# Designing an antibody against a phage tail assembly protein

The surface this antibody covers on a bacterial phage tail assembly protein spans two adjoining helices, a nearby loop and the strand at the N-terminus. It mixes acidic side chains, hydrophobic patches and exposed backbone.

Target sequence: MIEIDGKNYELKYNLKRVEMIENATGTPVMAEISKNNAMLSLTALKTYFAYGLKEEGADAFVPTKTGLAMAEALIQNEGYLKVSGEVLEALERDCPFFFREG

Starting antibody Fv: VH: QVQLKQSGPGLVAPSQSLSITCTVSGFSLTIYFISWVRQPPGKGLEWLGVILPDGFAQYNSALKSRLTISKDNSKSQVFLKMNSLQSEDTARYYCASLGFYLGYKSYWGQGTSVTVSA VL: DVLMTQSPLSLPVSLGDQASISCRSSQSLGRSELRSFLEWYLQKPGQSPKLLIYKVSNLFSGVPNRFSGSGSGTDFTLKISRVEAEDLGVYYCFQLFKDLFTFGGGTKLEIK

The predicted pose of the binder on its target:
Amino acid sequence: MIEIDGKNYELKYNLKRVEMIENATGTPVMAEISKNNAMLSLTALKTYFAYGLKEEGADAFVPTKTGLAMAEALIQNEGYLKVSGEVLEALERDCPFFFREG
Amino acid sequence: QVQLKQSGPGLVAPSQSLSITCTVSGFSLTIYFISWVRQPPGKGLEWLGVILPDGFAQYNSALKSRLTISKDNSKSQVFLKMNSLQSEDTARYYCASLGFYLGYKSYWGQGTSVTVSA
Amino acid sequence: DVLMTQSPLSLPVSLGDQASISCRSSQSLGRSELRSFLEWYLQKPGQSPKLLIYKVSNLFSGVPNRFSGSGSGTDFTLKISRVEAEDLGVYYCFQLFKDLFTFGGGTKLEIK
Repeated sequence: MIEIDGKNYELKYNLKRVEMIENATGTPVMAEISKNNAMLSLTALKTYFAYGLKEEGADAFVPTKTGLAMAEALIQNEGYLKVSGEVLEALERDCPFFFREG
Repeated sequence: QVQLKQSGPGLVAPSQSLSITCTVSGFSLTIYFISWVRQPPGKGLEWLGVILPDGFAQYNSALKSRLTISKDNSKSQVFLKMNSLQSEDTARYYCASLGFYLGYKSYWGQGTSVTVSA
Repeated sequence: DVLMTQSPLSLPVSLGDQASISCRSSQSLGRSELRSFLEWYLQKPGQSPKLLIYKVSNLFSGVPNRFSGSGSGTDFTLKISRVEAEDLGVYYCFQLFKDLFTFGGGTKLEIK
């Protein structure tokens, strides 16, 4: 769970949101996860975050422009590793088929 | 099974450099990251730095001018180099896979005792 | 840089006592944006440290449920409901903030 300005957000992924990420970045998500432990570029990390962001309990995802701005602010305030860790944890939970066993 | 095995000298002259090698088996350095941690005799743990899967390193800010962490993925080896050692650098030095990145990890090398004496 | 202050430095107990160990950071560890990254480690004499708790309150695999963690912002606590002999050693908190990791100074849990 992510709290920003008194509101609670969460990262959620499904195949549709993953396809939108792949279209936006031009690179398959599976390829990124299997290479360099998913060490995403800053642009890619912000994109992955933005397309997964929704307000807790809401049906709709946060608008992309807003999500990108929030990702940038969180990276600056919390650091790259924390934001990357949240994205990867949510992807592993929601899309476990991208992650290899062993 | 995951193993971190360390090698390097145990006795170092003042103002000289320390070099320790951590050889990793059971996981890939292109996937997981390795930290270096030291512990002076009878004292607490001090994180020295980390090397990430893509080869970038982050360092303890107080020590970064003297530290270099690097790796050779093909040999599954991570290297710690520390320059200008003094008596307060006497410690047991560990390599460890720590933290939350792609699951929570706590794998530690056996440690290398380093004594800085004339 | 974030400073992690543990208290007490030494905690003498009798077996079966409840124990409480505190860790305070000089800056908030994600109070309003992300979950706090805060781990607890136990180092027994002559051994490498072992992970007990991650993300403030989650028990690592194989850790007994007599251990619990709590806290937010700058203040974090590890509790042991009934201390056993195997719990003796030095406890360290460990954190990540702005891509830098820091251990606390340690708290020695020892028999009275």

Antibody residues are marked HC (heavy chain) or LC (light chain), and unmarked residues belong to the target. Numbering is sequential along each chain. All structures and outcomes here are computed predictions, plausible but untested. Each design mutates the incumbent, the best design so far, and is compared with it.

## Design 1: HC P53T and HC Q58F

Problem: What follows from these two CDR-H2 mutations?

Solution: A predicted gain, making this the incumbent. HC T53 gives up proline's contact with M39 but hydrogen-bonds to the N36 backbone. HC F58 packs against hydrophobic L81, where glutamine had no steady contact. Either could contribute.

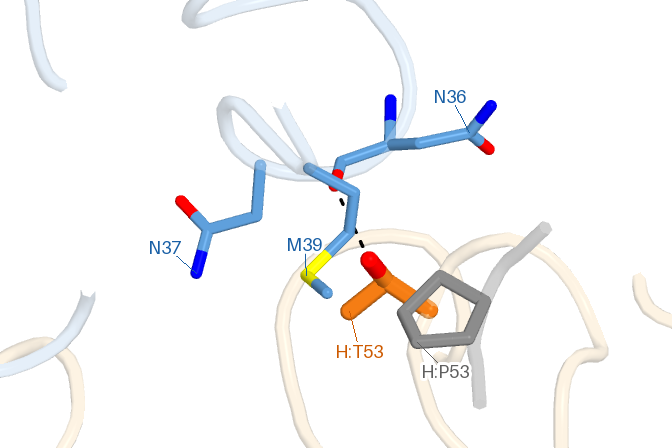
HC P53T beside N36, N37 and M39, with the old side chain gray, the new orange and target residues blue. These views use one predicted model apiece and draw its polar contacts as dashes; the discussion ignores those that don't recur across predictions.

## Design 2: HC D54A and HC L102N

Problem: How does alanine in CDR-H2 fare with asparagine in CDR-H3?

Solution: The pair is far inferior by the score, with no reliable placement. HC D54 lay against N36 and M39, and HC L102 against N37, E92 and F99. Losing that packing may be responsible.

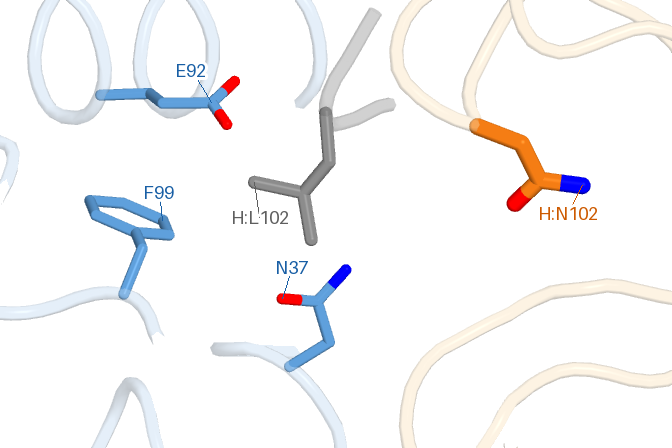
HC L102N overlaid on the earlier pose, near N37, E92 and F99.

## Design 3: HC Y101R and LC L96F

Problem: What happens when both CDR3 loops change?

Solution: A predicted loss. HC R101 bonds to the N37 backbone but abandons tyrosine's hydrogen bond to S84 and its packing along that helix. LC F96 still meets L81 and K82, but the antibody shifts, separating HC F100 from L81.

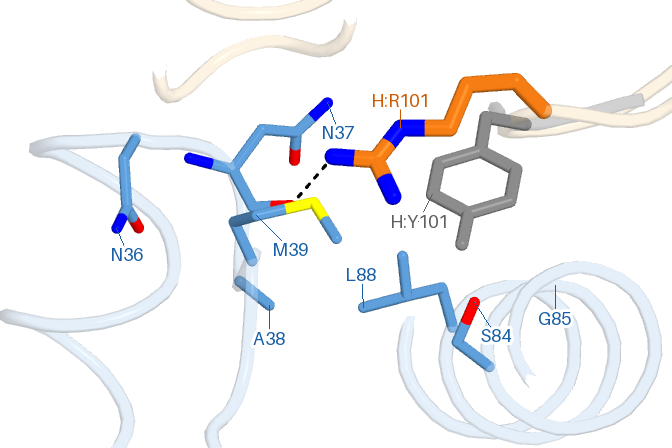
HC Y101R near N37, S84, G85 and L88.

## Design 4: HC L52Q and LC S32R

Problem: What do glutamine in CDR-H2 and arginine in CDR-L1 do?

Solution: They are predicted to destabilize the complex greatly, leaving its arrangement uncertain. HC L52 packed against M39 and L81, which probably suit a polar amide less. LC S32 only grazed E3, I4 and D5.

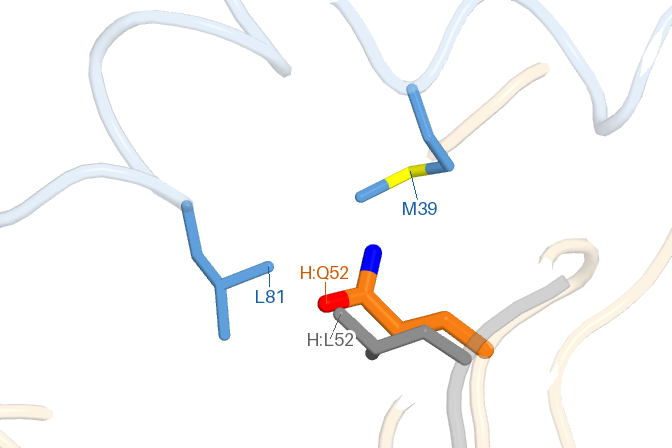
HC L52Q overlaid on the earlier pose, near M39 and L81.

## Design 5: HC D54N and LC K98R

Problem: Do conservative mutations in CDR-H2 and CDR-L3 matter?

Solution: This design is superior by the score and becomes the incumbent. LC R98 keeps the backbone bond to E78, packs against it and adds a bond to the N77 backbone. Arginine's several donors plausibly suit this helix end. HC N54 sheds a charge and stays against M39.

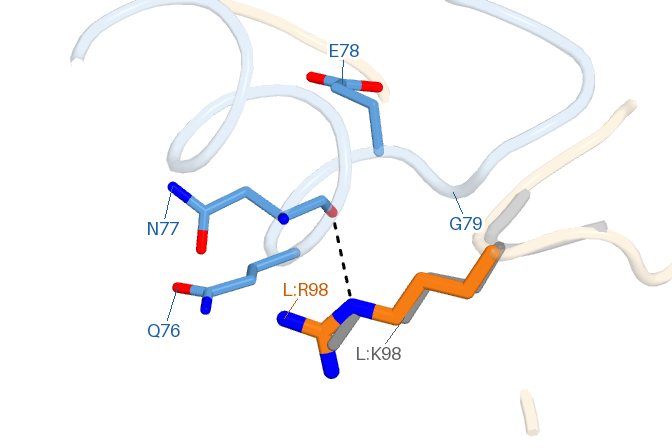
LC K98R beside Q76, N77, E78 and G79.

## Design 6: HC G103H and LC E33R

Problem: How does histidine in CDR-H3 combine with a charge reversal in CDR-L1?

Solution: A large predicted gain, and both carry forward. Neither position had a steady contact in the preceding design. Now HC H103 hydrogen-bonds to N37, while LC R33 forms a backbone bond and salt bridge with E3. LC R31 engages D5 likewise, suggesting that a basic loop complements this acidic edge.

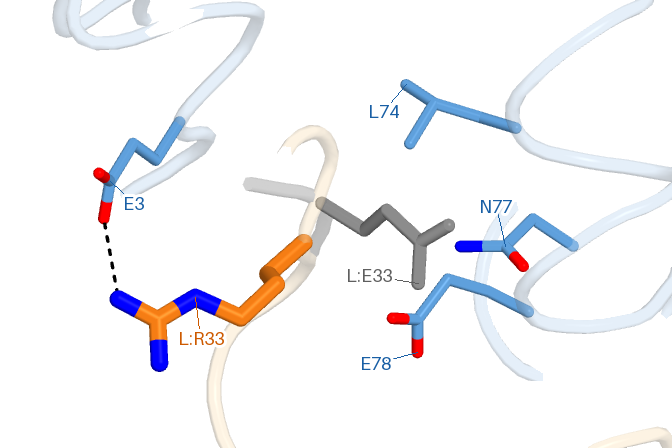
LC E33R near E3, L74, N77 and E78.

## Design 7: HC I31N and LC R31Y

Problem: What comes of mutating both CDR1 loops?

Solution: A large predicted loss, without a dependable structure. HC I31 bonded to N37 through its backbone, and LC R31 paired with D5 through backbone and charge. Tyrosine cannot replace that salt bridge.

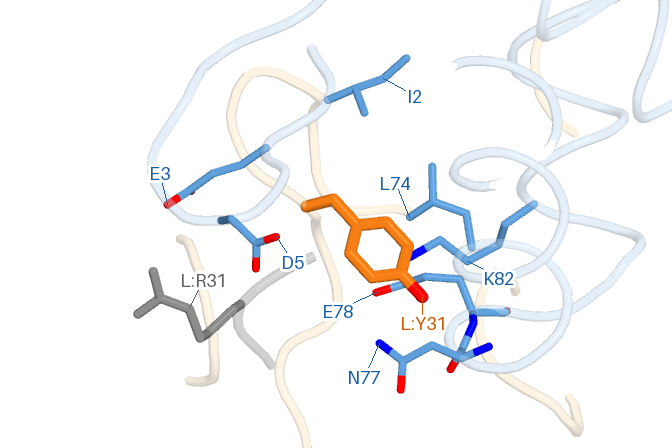
LC R31Y overlaid on the earlier pose, near E3, D5 and E78.

## Design 8: HC F100I and LC L34F

Problem: What if CDR-H3 loses a ring and CDR-L1 gains one?

Solution: The result is far inferior by the score. HC I100 keeps L81 but loses G85, whose lack of a side chain may favor a flat ring. LC F34 occupies leucine's pocket among I2, L74, E78, K82, V83 and E86, so its contacts reveal no fault.

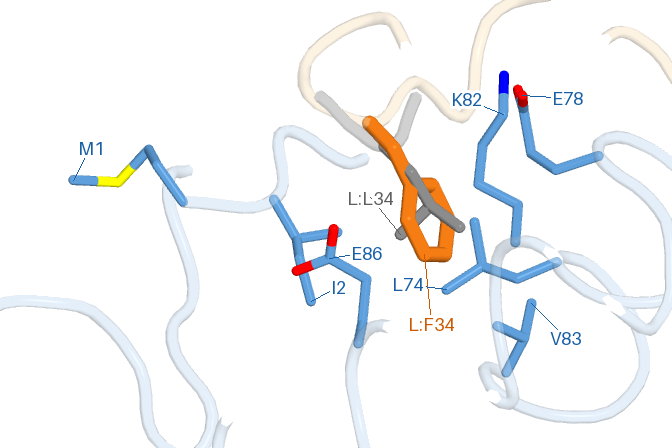
LC L34F among I2, L74, E78, K82, V83 and E86.

## Design 9: HC T53R and LC F37D

Problem: How do new charges in CDR-H2 and CDR-L1 fare?

Solution: They are predicted to destabilize the complex sharply. LC D37 forms a salt bridge with K82, which phenylalanine only brushed. However, HC R53 trades the N36 bond for packing on N37 and A38, and HC I31 and HC H103 lose their bonds to N37. Arginine may be too long here.

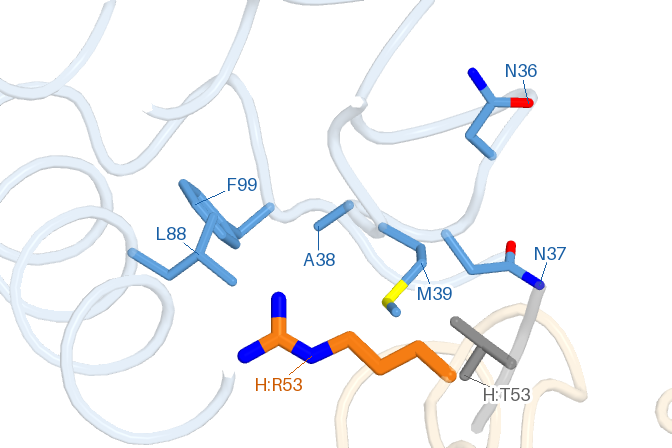
HC T53R near N36, N37, A38 and M39.

## Design 10: HC T30D and LC R35L

Problem: What do aspartate in CDR-H1 and leucine in CDR-L1 bring?

Solution: A large predicted loss. LC L35 forfeits arginine's salt bridges with E86 and E89 and its backbone bonds to M1 and K82, the likelier cause. HC position 30 only skims N36 and N37 either way.

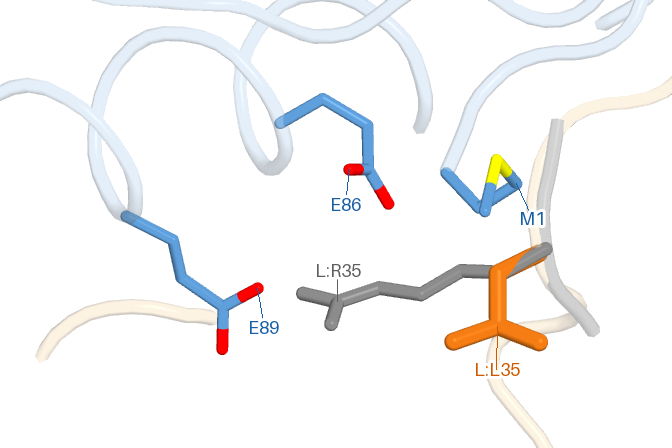
LC R35L near M1, E86 and E89.

## Design 11: HC Y101W and LC F97W

Problem: How does tryptophan fare in both CDR3 loops?

Solution: The design is inferior by the score. HC W101 leaves tyrosine's site on K82, G85 and E89 for N37, M39, S84 and L88. HC H103 switches from N37 to E92, perhaps displaced. LC position 97 stays peripheral.

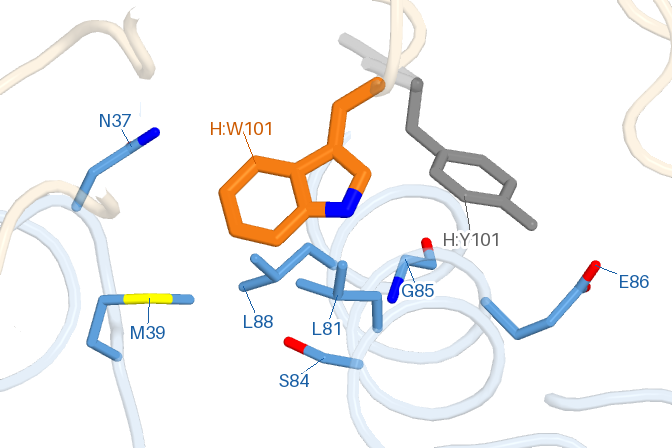
HC Y101W near N37, M39, S84, G85 and L88.

## Design 12: HC T53H and LC R98S

Problem: What follows from histidine in CDR-H2 and serine in CDR-L3?

Solution: The predicted loss is large, and no trustworthy pose emerges. HC T53 bonded to N36, and LC R98 to N77 and E78. Histidine may crowd the first site, while serine lacks arginine's reach.

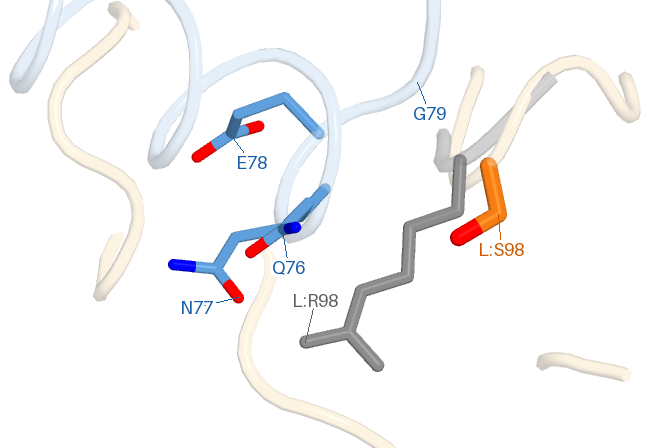
LC R98S beside Q76, N77, E78 and G79.

## Design 13: HC N54D and LC R33K

Problem: What if CDR-H2 regains aspartate while CDR-L1 takes lysine?

Solution: This is predicted to destabilize the complex. LC K33 keeps the backbone bond to E3 and contacts L74 and E78, but loses the salt bridge. HC D54 loosens from N36 and M39. Positive charge alone apparently does not secure the E3 pairing.

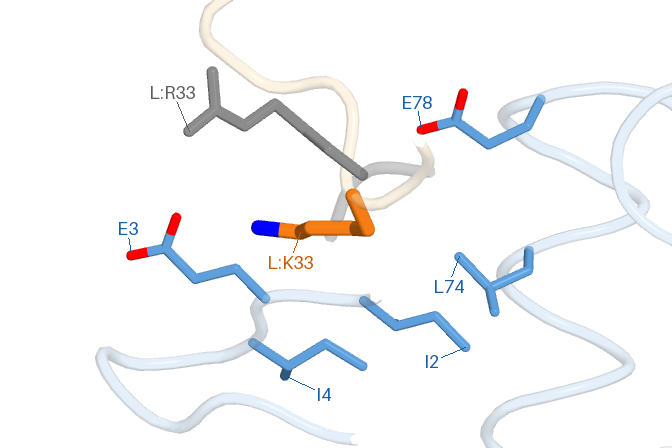
LC R33K near E3, L74 and E78.

## Design 14: LC R98K and LC D99N

Problem: Does CDR-L3 tolerate two close analogues?

Solution: The score puts it far below the incumbent. LC K98 loses arginine's hydrogen bonds to N77. LC N99 still bonds to the Y80 and L81 backbone but no longer packs on Y80. Aspartate's charge may better suit the amides at this helix's start.

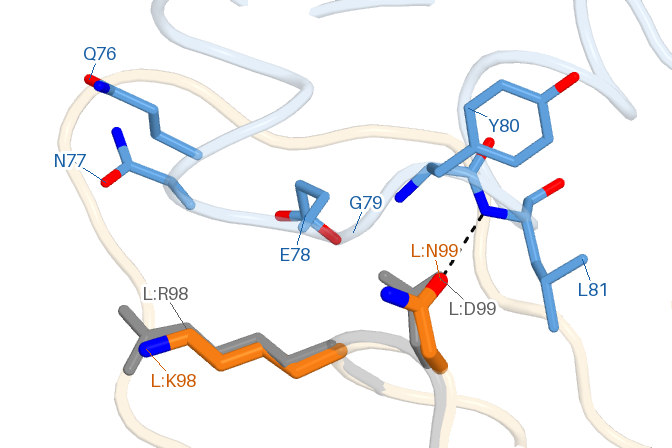
LC R98K and LC D99N along N77, E78, G79, Y80 and L81.

## Design 15: HC L52N and LC L34I

Problem: What comes of replacing leucines in CDR-H2 and CDR-L1?

Solution: A large predicted loss, with the docking unresolved. Asparagine makes the HC L52 contact with L81 polar, as glutamine did. Isoleucine branches nearer the backbone and may fit the LC L34 pocket poorly.

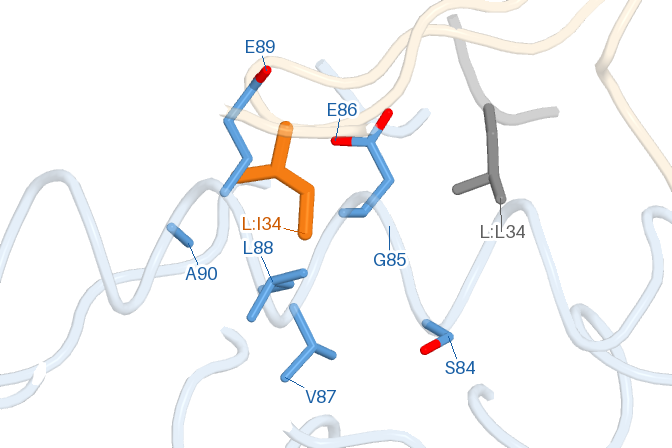
LC L34I overlaid on the earlier pose, with the target stretch from S84 to A90.

## Design 16: LC S36V and LC L96E

Problem: How does valine in CDR-L1 pair with glutamate in CDR-L3?

Solution: It is far inferior by the score. LC E96 swaps leucine's packing on K82 for a salt bridge and backbone bond, but puts charge beside hydrophobic L81, a possible cost. LC R31 also releases D5. LC position 36 still only grazes K82.

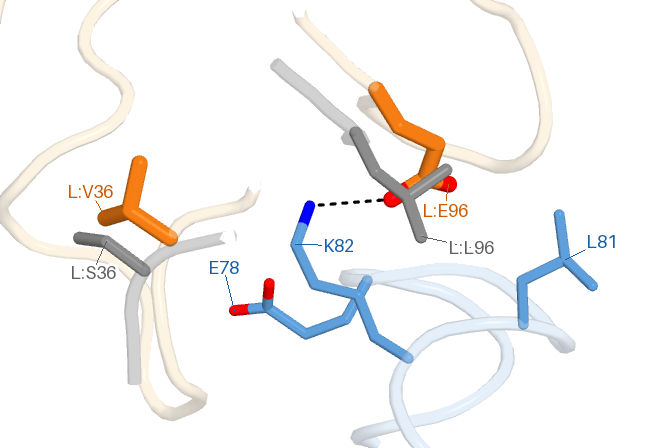
LC L96E and LC S36V near E78, L81 and K82.

## Design 17: HC F100L and LC R31K

Problem: What do leucine in CDR-H3 and lysine in CDR-L1 change?

Solution: They bring a predicted loss. HC L100, like isoleucine, holds L81 but misses G85. LC K31 loses both the salt bridge and backbone bond to D5.

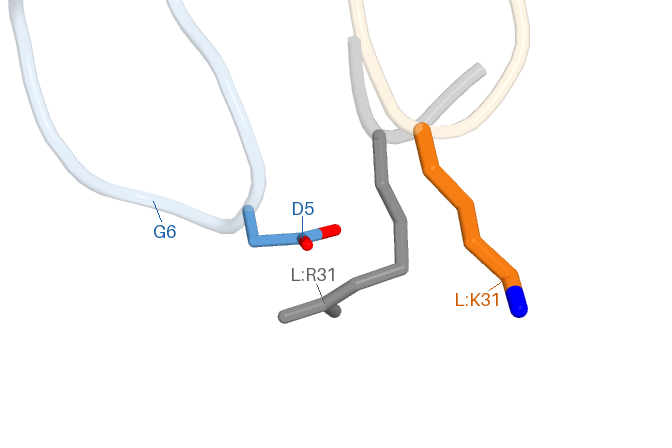
LC R31K near D5 and G6.

## Design 18: HC L102T and LC S36P

Problem: What happens with threonine in CDR-H3 and proline in CDR-L1?

Solution: They are predicted to stabilize the complex, and both are kept. HC T102 loses F99 but retains packing on L88, E89 and E92 and hydrogen-bonds to E92. LC P36, like serine, hardly meets K82, but may stiffen its loop, where LC L34 gains a backbone bond to E78.

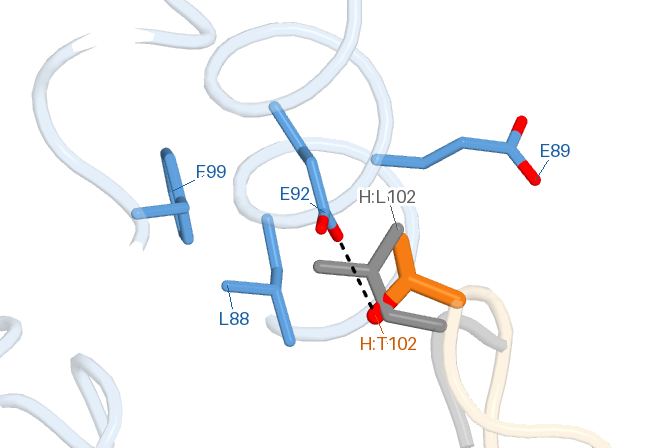
HC L102T near L88, E89, E92 and F99.

## The final design

Design 18 is the best overall, with a confidently modelled interface and a large predicted gain over the start. It carries HC P53T, D54N, Q58F, L102T and G103H, and LC E33R, S36P and K98R.

Final sequence: VH: QVQLKQSGPGLVAPSQSLSITCTVSGFSLTIYFISWVRQPPGKGLEWLGVILTNGFAFYNSALKSRLTISKDNSKSQVFLKMNSLQSEDTARYYCASLGFYTHYKSYWGQGTSVTVSA VL: DVLMTQSPLSLPVSLGDQASISCRSSQSLGRSRLRPFLEWYLQKPGQSPKLLIYKVSNLFSGVPNRFSGSGSGTDFTLKISRVEAEDLGVYYCFQLFRDLFTFGGGTKLEIK

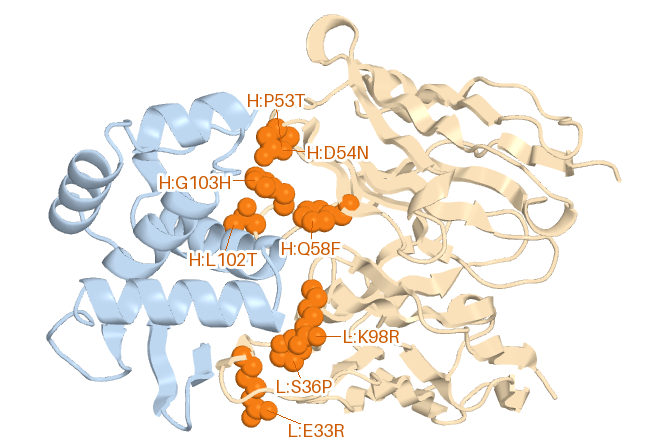
The final complex, target pale blue and antibody pale orange, with mutated side chains as orange spheres.

## What this target wants

Mutations came in pairs, so individual preferences are inferences. The predictions favor arginine at LC 31, 33 and 35, facing D5, E3 and the E86/E89 pair, and at LC 98 against N77 and E78. They favor leucine in the LC 34 pocket and a hydrophobic collar around L81, formed by HC F33, L52, F58 and F100 and LC L96, with HC Y101 along the helix.

At the polar sites, they favor HC T53 and HC N54 by N36, HC H103 at N37, HC T102 at E92, and LC D99 on the Y80 and L81 backbone. They disfavor lysine in place of those arginines where tried, polar residues at HC 52 or LC 96, bulk at HC 53, removing the HC F100 ring, and new salt bridges bought at the expense of existing contacts.